# Substitutions in a nanobody against S100-B

The target is S100-B from Osmeridae: MTDLENSLATIIDVFHKHAEKEGDKHKLKKSELKDLINDELPNLVGQVKDQATMDSLMESLDSDGDSECDFQEFMTFITMVAVCCHEFFEHHEDE

The starting nanobody binder, numbered sequentially rather than by an antibody scheme: EVQLVESGGGVVQPGGSLRLSCVASRISSSILLMAWYRQTPGNQRDWLATIDILGFALYADSVKGRFTVSRDNAKNTVYLQMNSLRPEDTALYYCRDLMTHYWGQGTLVTVSS

The predicted pose of the binder on its target:
């Protein structure tokens, strides 16, 4: 397994670890996504405590309005974090 | 299609403060990831700060400590608070949606006595 392949497997494992806690084991509830962010991304995102913030995030990710985050929507969130970090990196390395 | 409109630009003296706004419209949900840039004549657009929907922000070294980015998701608005302004901060300031690559039209900030 290459580093990229291991990284993708880890992302998938983290999603399922948090999704299987309650309800539909293939989707993240708002509370499960909040816990995932706080437990898995404390250095890149920080701590999310505000309910209105989580409401806004879920509304922006939840394209079908079921108030849960499927894997594809989760990957949109991961993309947001990655682009944020990449933009910072680009301006400290290459301009 | 999302539309971004900057406002709050103007003329201010050195040492002064100014708050820019970027309102996102023609969209029913909050912008996931937004950044502020500025441009002076003859130069590339310089990245200043990025803020995500969770309120997490990153800053360029050139403005860290003087500029603060914030957002009000209910108003679909992102702000740039600029303090301790210097003549070299004179520029056209842009917001950009980093998920869709759309730019606003820009708002002019002039710092002069």
């Amino acid at each position: 397994m290459t580093d990229l392949e291991n990284s993708l497997a880890t992302i998938i494992d983290v999603f399922h670890k948090h999704a299987e806690k309650e309800g539909d084991k293939h989707k993240l509830k708002k509370s499960e996504l909040k816990d995932l962010i706080n437990d898995e991304l404390p250095n890149l995102v920080g701590q999310v405590k505000d309910q209105a913030t989580m409401d806004s995030l879920m509304e922006s990710l939840d394209s079908d309005g079921d108030s849960e985050c499927d894997f594809q929507e989760f990957m949109t969130f991961i993309t947001m974090v990655a682009v944020c970090c990449h933009e910072f990196f680009e301006h400290h390395e290459d301009e | 299609e999302v539309q971004l409109v900057e406002s709050g630009g103007g003329v201010v003296q050195p040492g002064g403060s100014l708050r820019l706004s970027c309102v996102a419209s023609r969209i029913s949900s909050s912008i996931l990831l937004m950044a502020w840039y500025r441009q002076t004549p003859g130069n590339q657009r310089d990245w200043l700060a990025t803020i995500d929907i969770l309120g997490f922000a990153l800053y360029a070294d050139s403005v860290k400590g003087r500029f603060t980015v914030s957002r009000d998701n209910a108003k679909n608005t992102v702000y740039l608070q600029m303090n301790s302004l210097r003549p070299e901060d004179t520029a056209l300031y842009y917001c950009r949606d980093l998920m869709t690559h759309y730019w606003g039209q820009g708002t002019l900030v002039t710092v002069s006595s």

All structures and binding outcomes here come from computation, and none has been measured.

Mutant 1. D52E, in the binder's CDR2, weakens the modelled interaction. Glutamate lies against target M80 just as aspartate did, but binder S29, S30 and L32 lose their contacts with target S60. The longer acid may fit poorly beside the nonpolar methionine and shift the binder enough to loosen CDR1. The starting design remains the parent sequence.

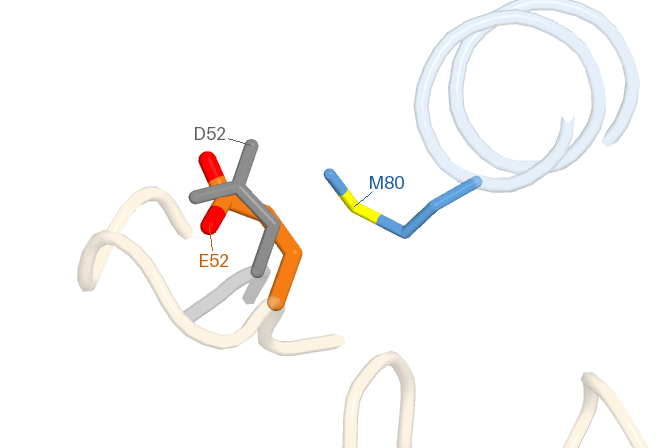
D52E beside target M80, with the old side chain in gray, the new one in orange and target residues in blue. Throughout, dashed lines are the polar contacts of just the one model drawn; a bond that most other predictions lack is treated as absent in the text.

Mutant 2. I53F, also in CDR2, falls far behind in the prediction. Isoleucine rests on target S56, L57 and M80, whereas the mutant has no reliable placement on the target. Both side chains are hydrophobic, so the likely difficulty is the size and shape of the ring against these helices. I53 stays.

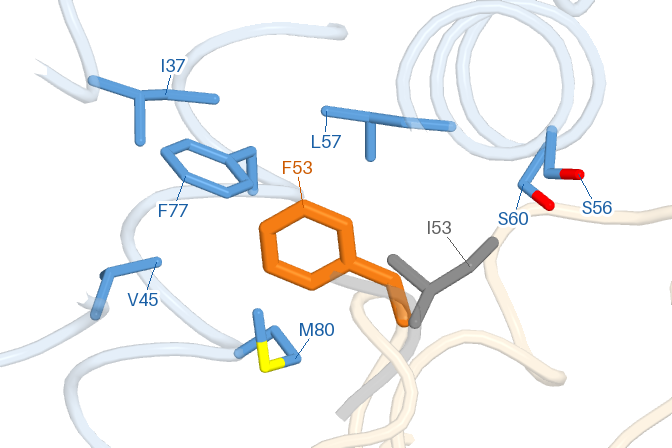
I53F among target S56, L57, S60 and M80.

Mutant 3. T50N, in CDR2, is expected to help. Threonine only grazes target C84 and E87, while asparagine settles against C84 and hydrogen-bonds to its backbone. The amide reaches a little farther than the hydroxyl, which plausibly turns a near miss into a useful polar contact. This mutant becomes the parent sequence.

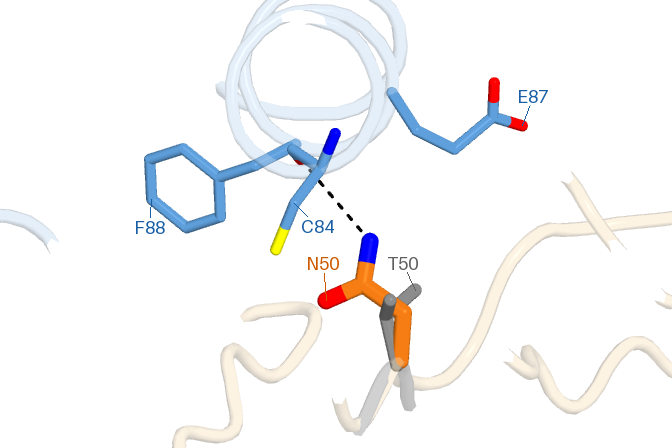
T50N near target C84, E87 and F88.

Mutant 4. With I53T/L54Q/L98K, the modelled interaction gets much weaker, and the binder's position becomes uncertain. In the parent sequence, I53 lies on target S56, L57 and M80, and L54 sits among target I37, V45, V48, T53, L57 and F77. L98, in CDR3, touches target V83 and E87. Putting polar groups into the largely nonpolar site around binder positions 53 and 54 is a plausible cost, though the substitutions cannot be judged separately. None is kept.

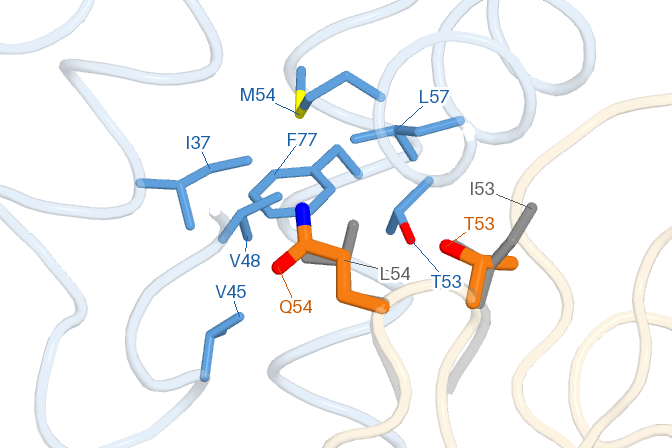
L54Q and I53T, overlaid on the parent sequence's pose, near target V45, V48, L57 and F77.

Mutant 5. L98S comes out ahead in the prediction. Serine gives up leucine's contact with target V83 and hydrogen-bonds to target E87. Binder W47 and N50 also gain hydrogen bonds to E87, and binder F56 reaches target C84, while binder Y37 loses its bond to E87 and L33 leaves target M80. A small hydroxyl side chain probably suits the glutamate better than leucine does, letting donors gather around it. L98S joins the parent sequence.

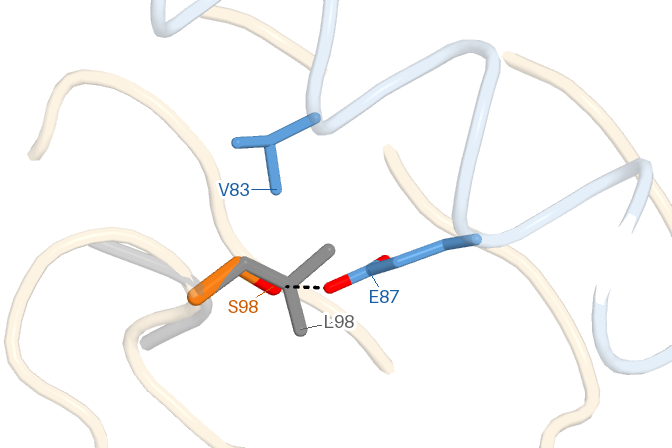
L98S beside target V83 and E87.

Mutant 6. L32I/Y59K/S98K is expected to hurt badly, and no dependable pose emerges. In the parent sequence, CDR1 residue L32 rests on target S60, L61 and M80, binder Y59 only brushes target F88, and S98 bonds to target E87. Lysine might seem a natural partner for glutamate, but opposite charges also need room and suitable geometry. It appears at position 98 here and in mutant 4, both times with other substitutions, so its own effect is unresolved. The parent sequence stands.

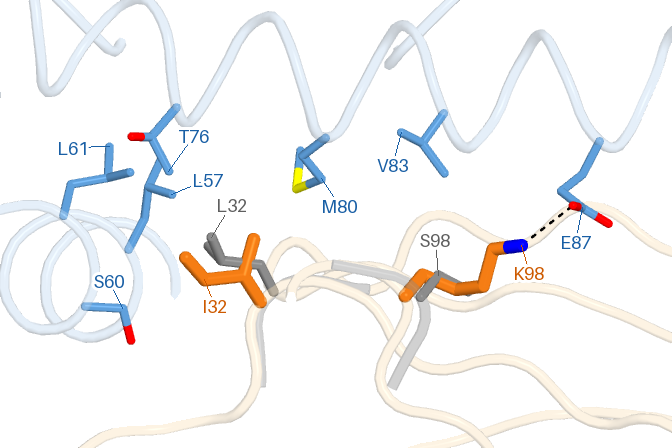
L32I and S98K with target S60, L61, M80, V83 and E87.

Mutant 7. I31P/D52M/L58Y strengthens the modelled interaction. In CDR2, aspartate 52 touched only target M80, whereas methionine also reaches V45, V81 and C84, a nonpolar patch well suited to a flexible, uncharged chain. Tyrosine 58 keeps leucine's contacts with target C84 and F88 and adds a hydrogen bond to the backbone of target L44. Position 31 has no consistent contact as either isoleucine or proline.

Nearby, binder F56 gains target G46 and Q47, while I53 loses target M80 and L54 loses target I37 and V45. The new contacts at 52 and 58 offer a reasonable explanation, but this comparison cannot divide the credit. All three substitutions enter the parent sequence.

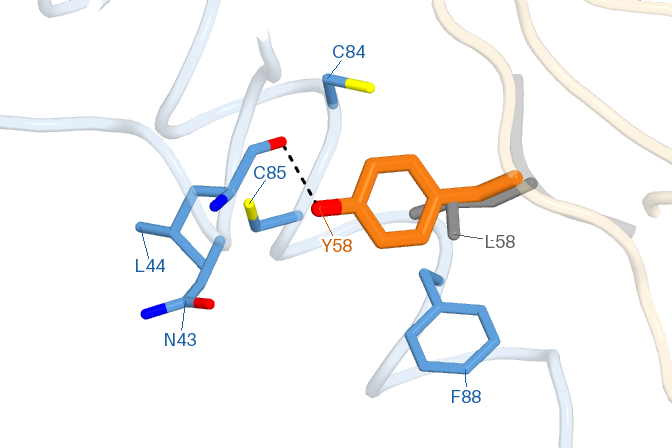
L58Y near target L44, C84 and F88.

Mutant 8. The prediction puts Y58S behind the parent sequence. Serine still touches target F88 but loses both C84 and the backbone bond to L44, and binder F56 slips off target Q47. Both residues carry a hydroxyl, so tyrosine's advantage seems to lie in a ring that covers the surface and holds that group within reach of the target loop. Y58 is retained.

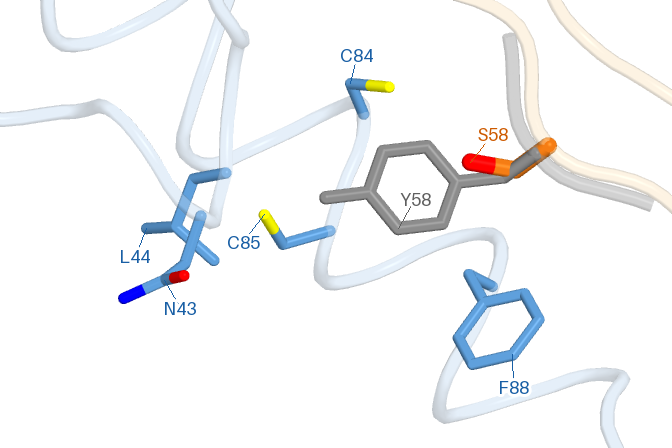
Y58S with target L44, C84 and F88.

Mutant 9. S29Q, in CDR1, leaves the modelled interaction about the same. Serine touches target E59 and S60, while glutamine keeps S60 and hydrogen-bonds to the backbone of E59. A bond at the edge of an interface may do little more than replace one to water, which could explain the lack of gain. The parent sequence keeps S29.

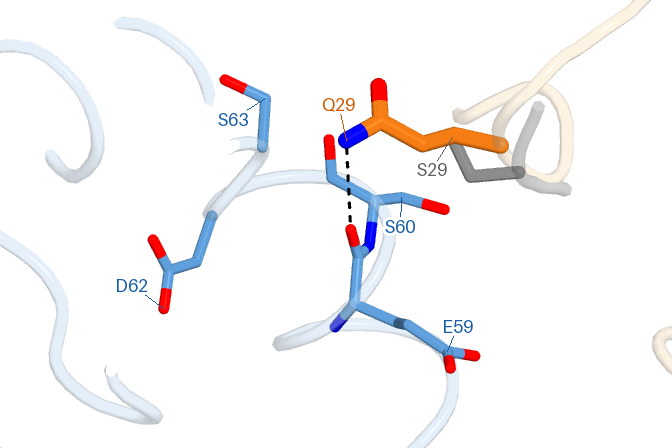
S29Q near target E59, S60, D62 and S63.

Mutant 10. S28T makes no appreciable difference to the prediction. Either side chain at this CDR1 position only skims target E59, so the added methyl group apparently has little to interact with. The substitution is not carried forward.

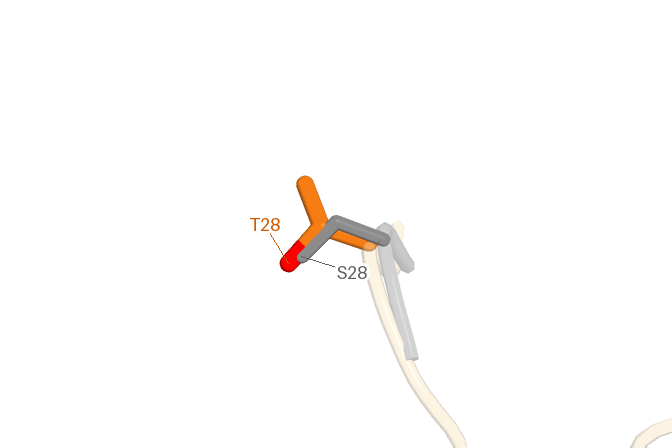
S28T, with no target residue close enough to be drawn.

Mutant 11. The modelled interaction gets far weaker with N50Y. Tyrosine lies against target C84 and E87 but makes neither of asparagine's hydrogen bonds, and binder W47 and S98 lose their bonds to E87 as well. The ring probably crowds a site where a compact amide fits, disturbing its neighbours too. N50 remains in place.

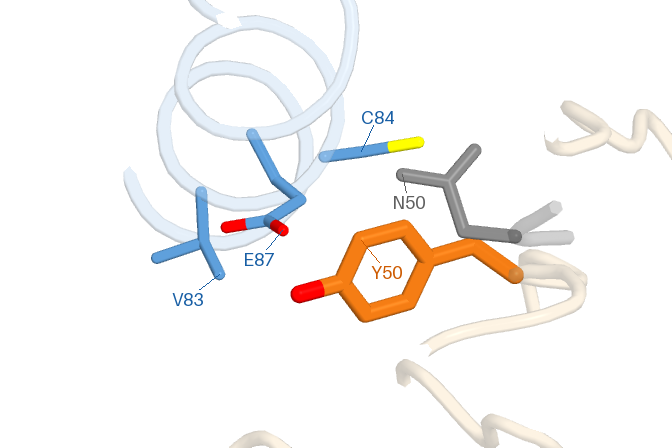
N50Y beside target V83, C84 and E87.

Mutant 12. S30G, in CDR1, comes out roughly level in the prediction. The hydrogen bond to target S60 comes from the binder's backbone, so glycine makes it just as serine does, and the side chain seems dispensable. The parent sequence is unchanged.

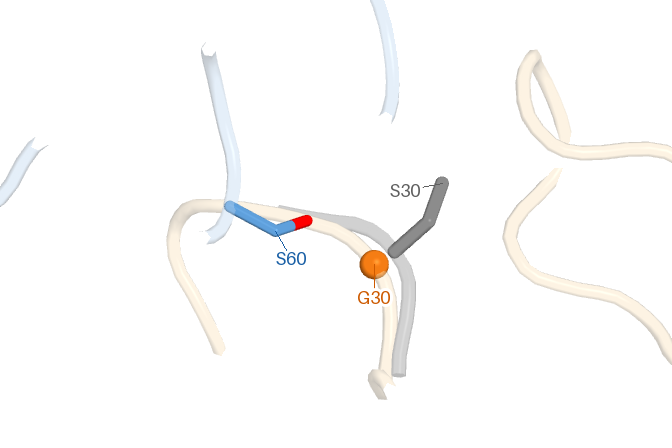
S30G next to target S60.

Mutant 13. M52F/L54W/F56H, all in CDR2, is expected to hurt considerably. Phenylalanine 52 touches the same target residues as methionine. Tryptophan 54 keeps leucine's partners, adds target V45 and M80, and hydrogen-bonds to the V45 backbone, while histidine 56 loses target Q47. Elsewhere, binder D61 gains a bond to target H92 and binder N73 leaves target S56. These contacts do not explain so large a drop, though larger rings at 52 and 54 may strain the fit. The mutant is set aside.

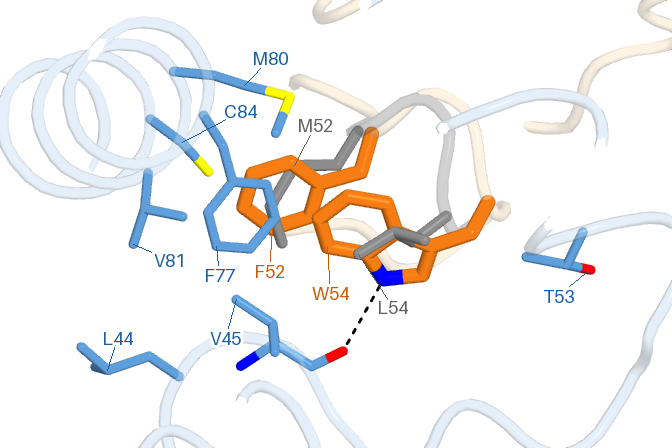
L54W and M52F among target V45, F77, M80, V81 and C84.

Mutant 14. S29R/L33E/N50S lands well behind in the prediction, without a trustworthy pose. In the parent sequence, S29 touches target E59 and S60, CDR1 residue L33 covers target V83 and C84, and N50 bonds to target C84 and E87. Glutamate 33 would bring a charge onto a nonpolar surface, and serine 50 may be too short to replace the amide. Neither explanation is tested alone, nor is the arginine, and the parent sequence is retained.

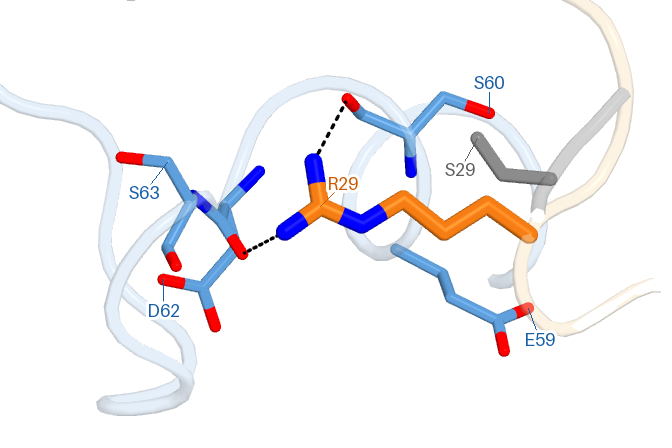
S29R near target E59, S60, D62 and S63.

Mutant 15. N50T/L54F/Y58L, which restores the starting residues at 50 and 58, greatly weakens the modelled interaction. Threonine 50 still bonds to target E87, but the backbone bonds to target C84 and L44 are gone. Binder W47 also loses its bond to E87, and F56 loses target Q47.

Phenylalanine 54 adds target V45 and M80, binder L33 regains M80, and binder D61 bonds to target H92, yet these gains evidently do not compensate. Losing the backbone bonds fits the lessons of mutants 3 and 8, although the ring at 54 may share the cost. None of these substitutions is adopted.

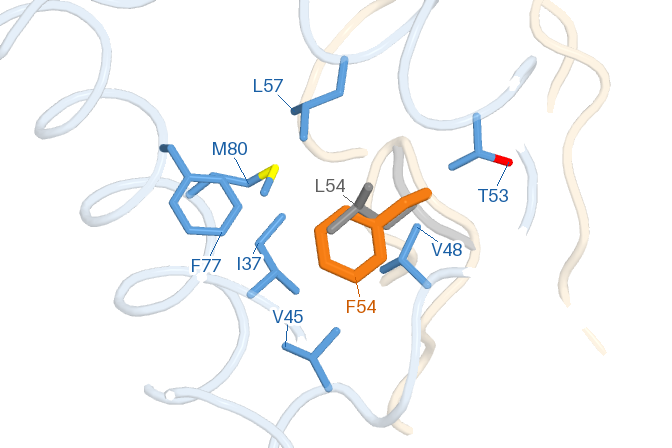
L54F among target V45, V48, L57, F77 and M80.

Mutant 16. L32Y is expected to hurt. Tyrosine keeps leucine's contacts with target S60, L61 and M80, reaches T76 and hydrogen-bonds to the S60 backbone, while binder M99 gains target V83. The contacts alone do not account for the decline; perhaps the ring fits less comfortably between the helices. L32 stays.

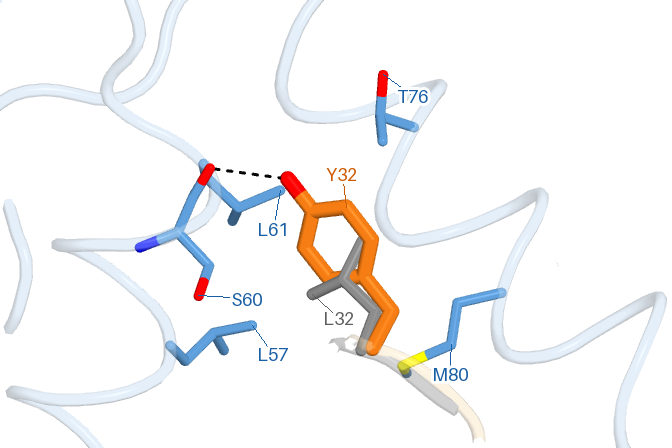
L32Y with target S60, L61, T76 and M80.

The best design overall is mutant 7, which carries I31P/T50N/D52M/L58Y/L98S relative to the start. It is predicted to bind far better than the starting nanobody, and its interface is modelled with confidence.

Its sequence is: EVQLVESGGGVVQPGGSLRLSCVASRISSSPLLMAWYRQTPGNQRDWLANIMILGFAYYADSVKGRFTVSRDNAKNTVYLQMNSLRPEDTALYYCRDSMTHYWGQGTLVTVSS

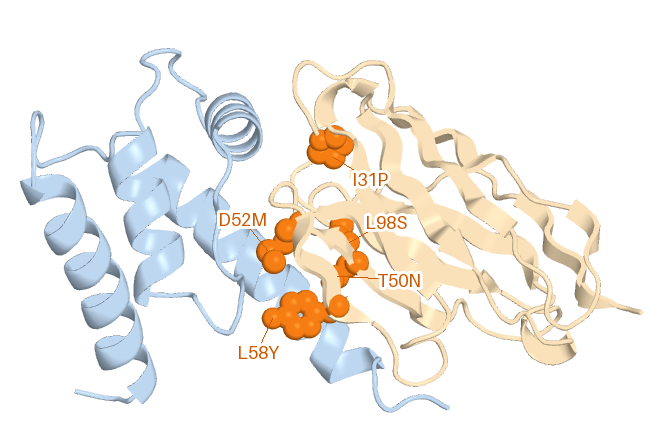
The final complex, with the target in pale blue, the binder in pale orange and side chains that differ from the start as orange spheres.

The predictions favor a binder that covers this target's nonpolar surface with moderately sized hydrophobic side chains. CDR2 carries much of the interface: M52 lies on target V45, M80, V81 and C84, I53 on S56 and L57, and L54 on V48, T53, L57 and F77. Binder L32, L33 and M99 extend the coverage around target M80 and V83. Aromatic residues fit along the target loop, with binder F56 over V45 to Q47 and Y58 bridging from F88 to the L44 backbone.

Around target E87, the predictions favor neutral hydrogen-bond donors: binder W47, a small S98, and a compact N50 that also reaches the C84 backbone. Binder positions 28 to 30 tolerate the modest substitutions tried, without a predicted gain.

The substitutions to avoid are aromatic rings at binder positions 32, 50 and 53, a longer acid at 52, and serine at 58. Polar or charged residues at 33, 53 and 54, rings at 52 and 54, and lysine at 98 also look unfavorable, though that evidence comes only from combined substitutions. Across these predictions, a close fit appears to matter more than simply touching more of the target.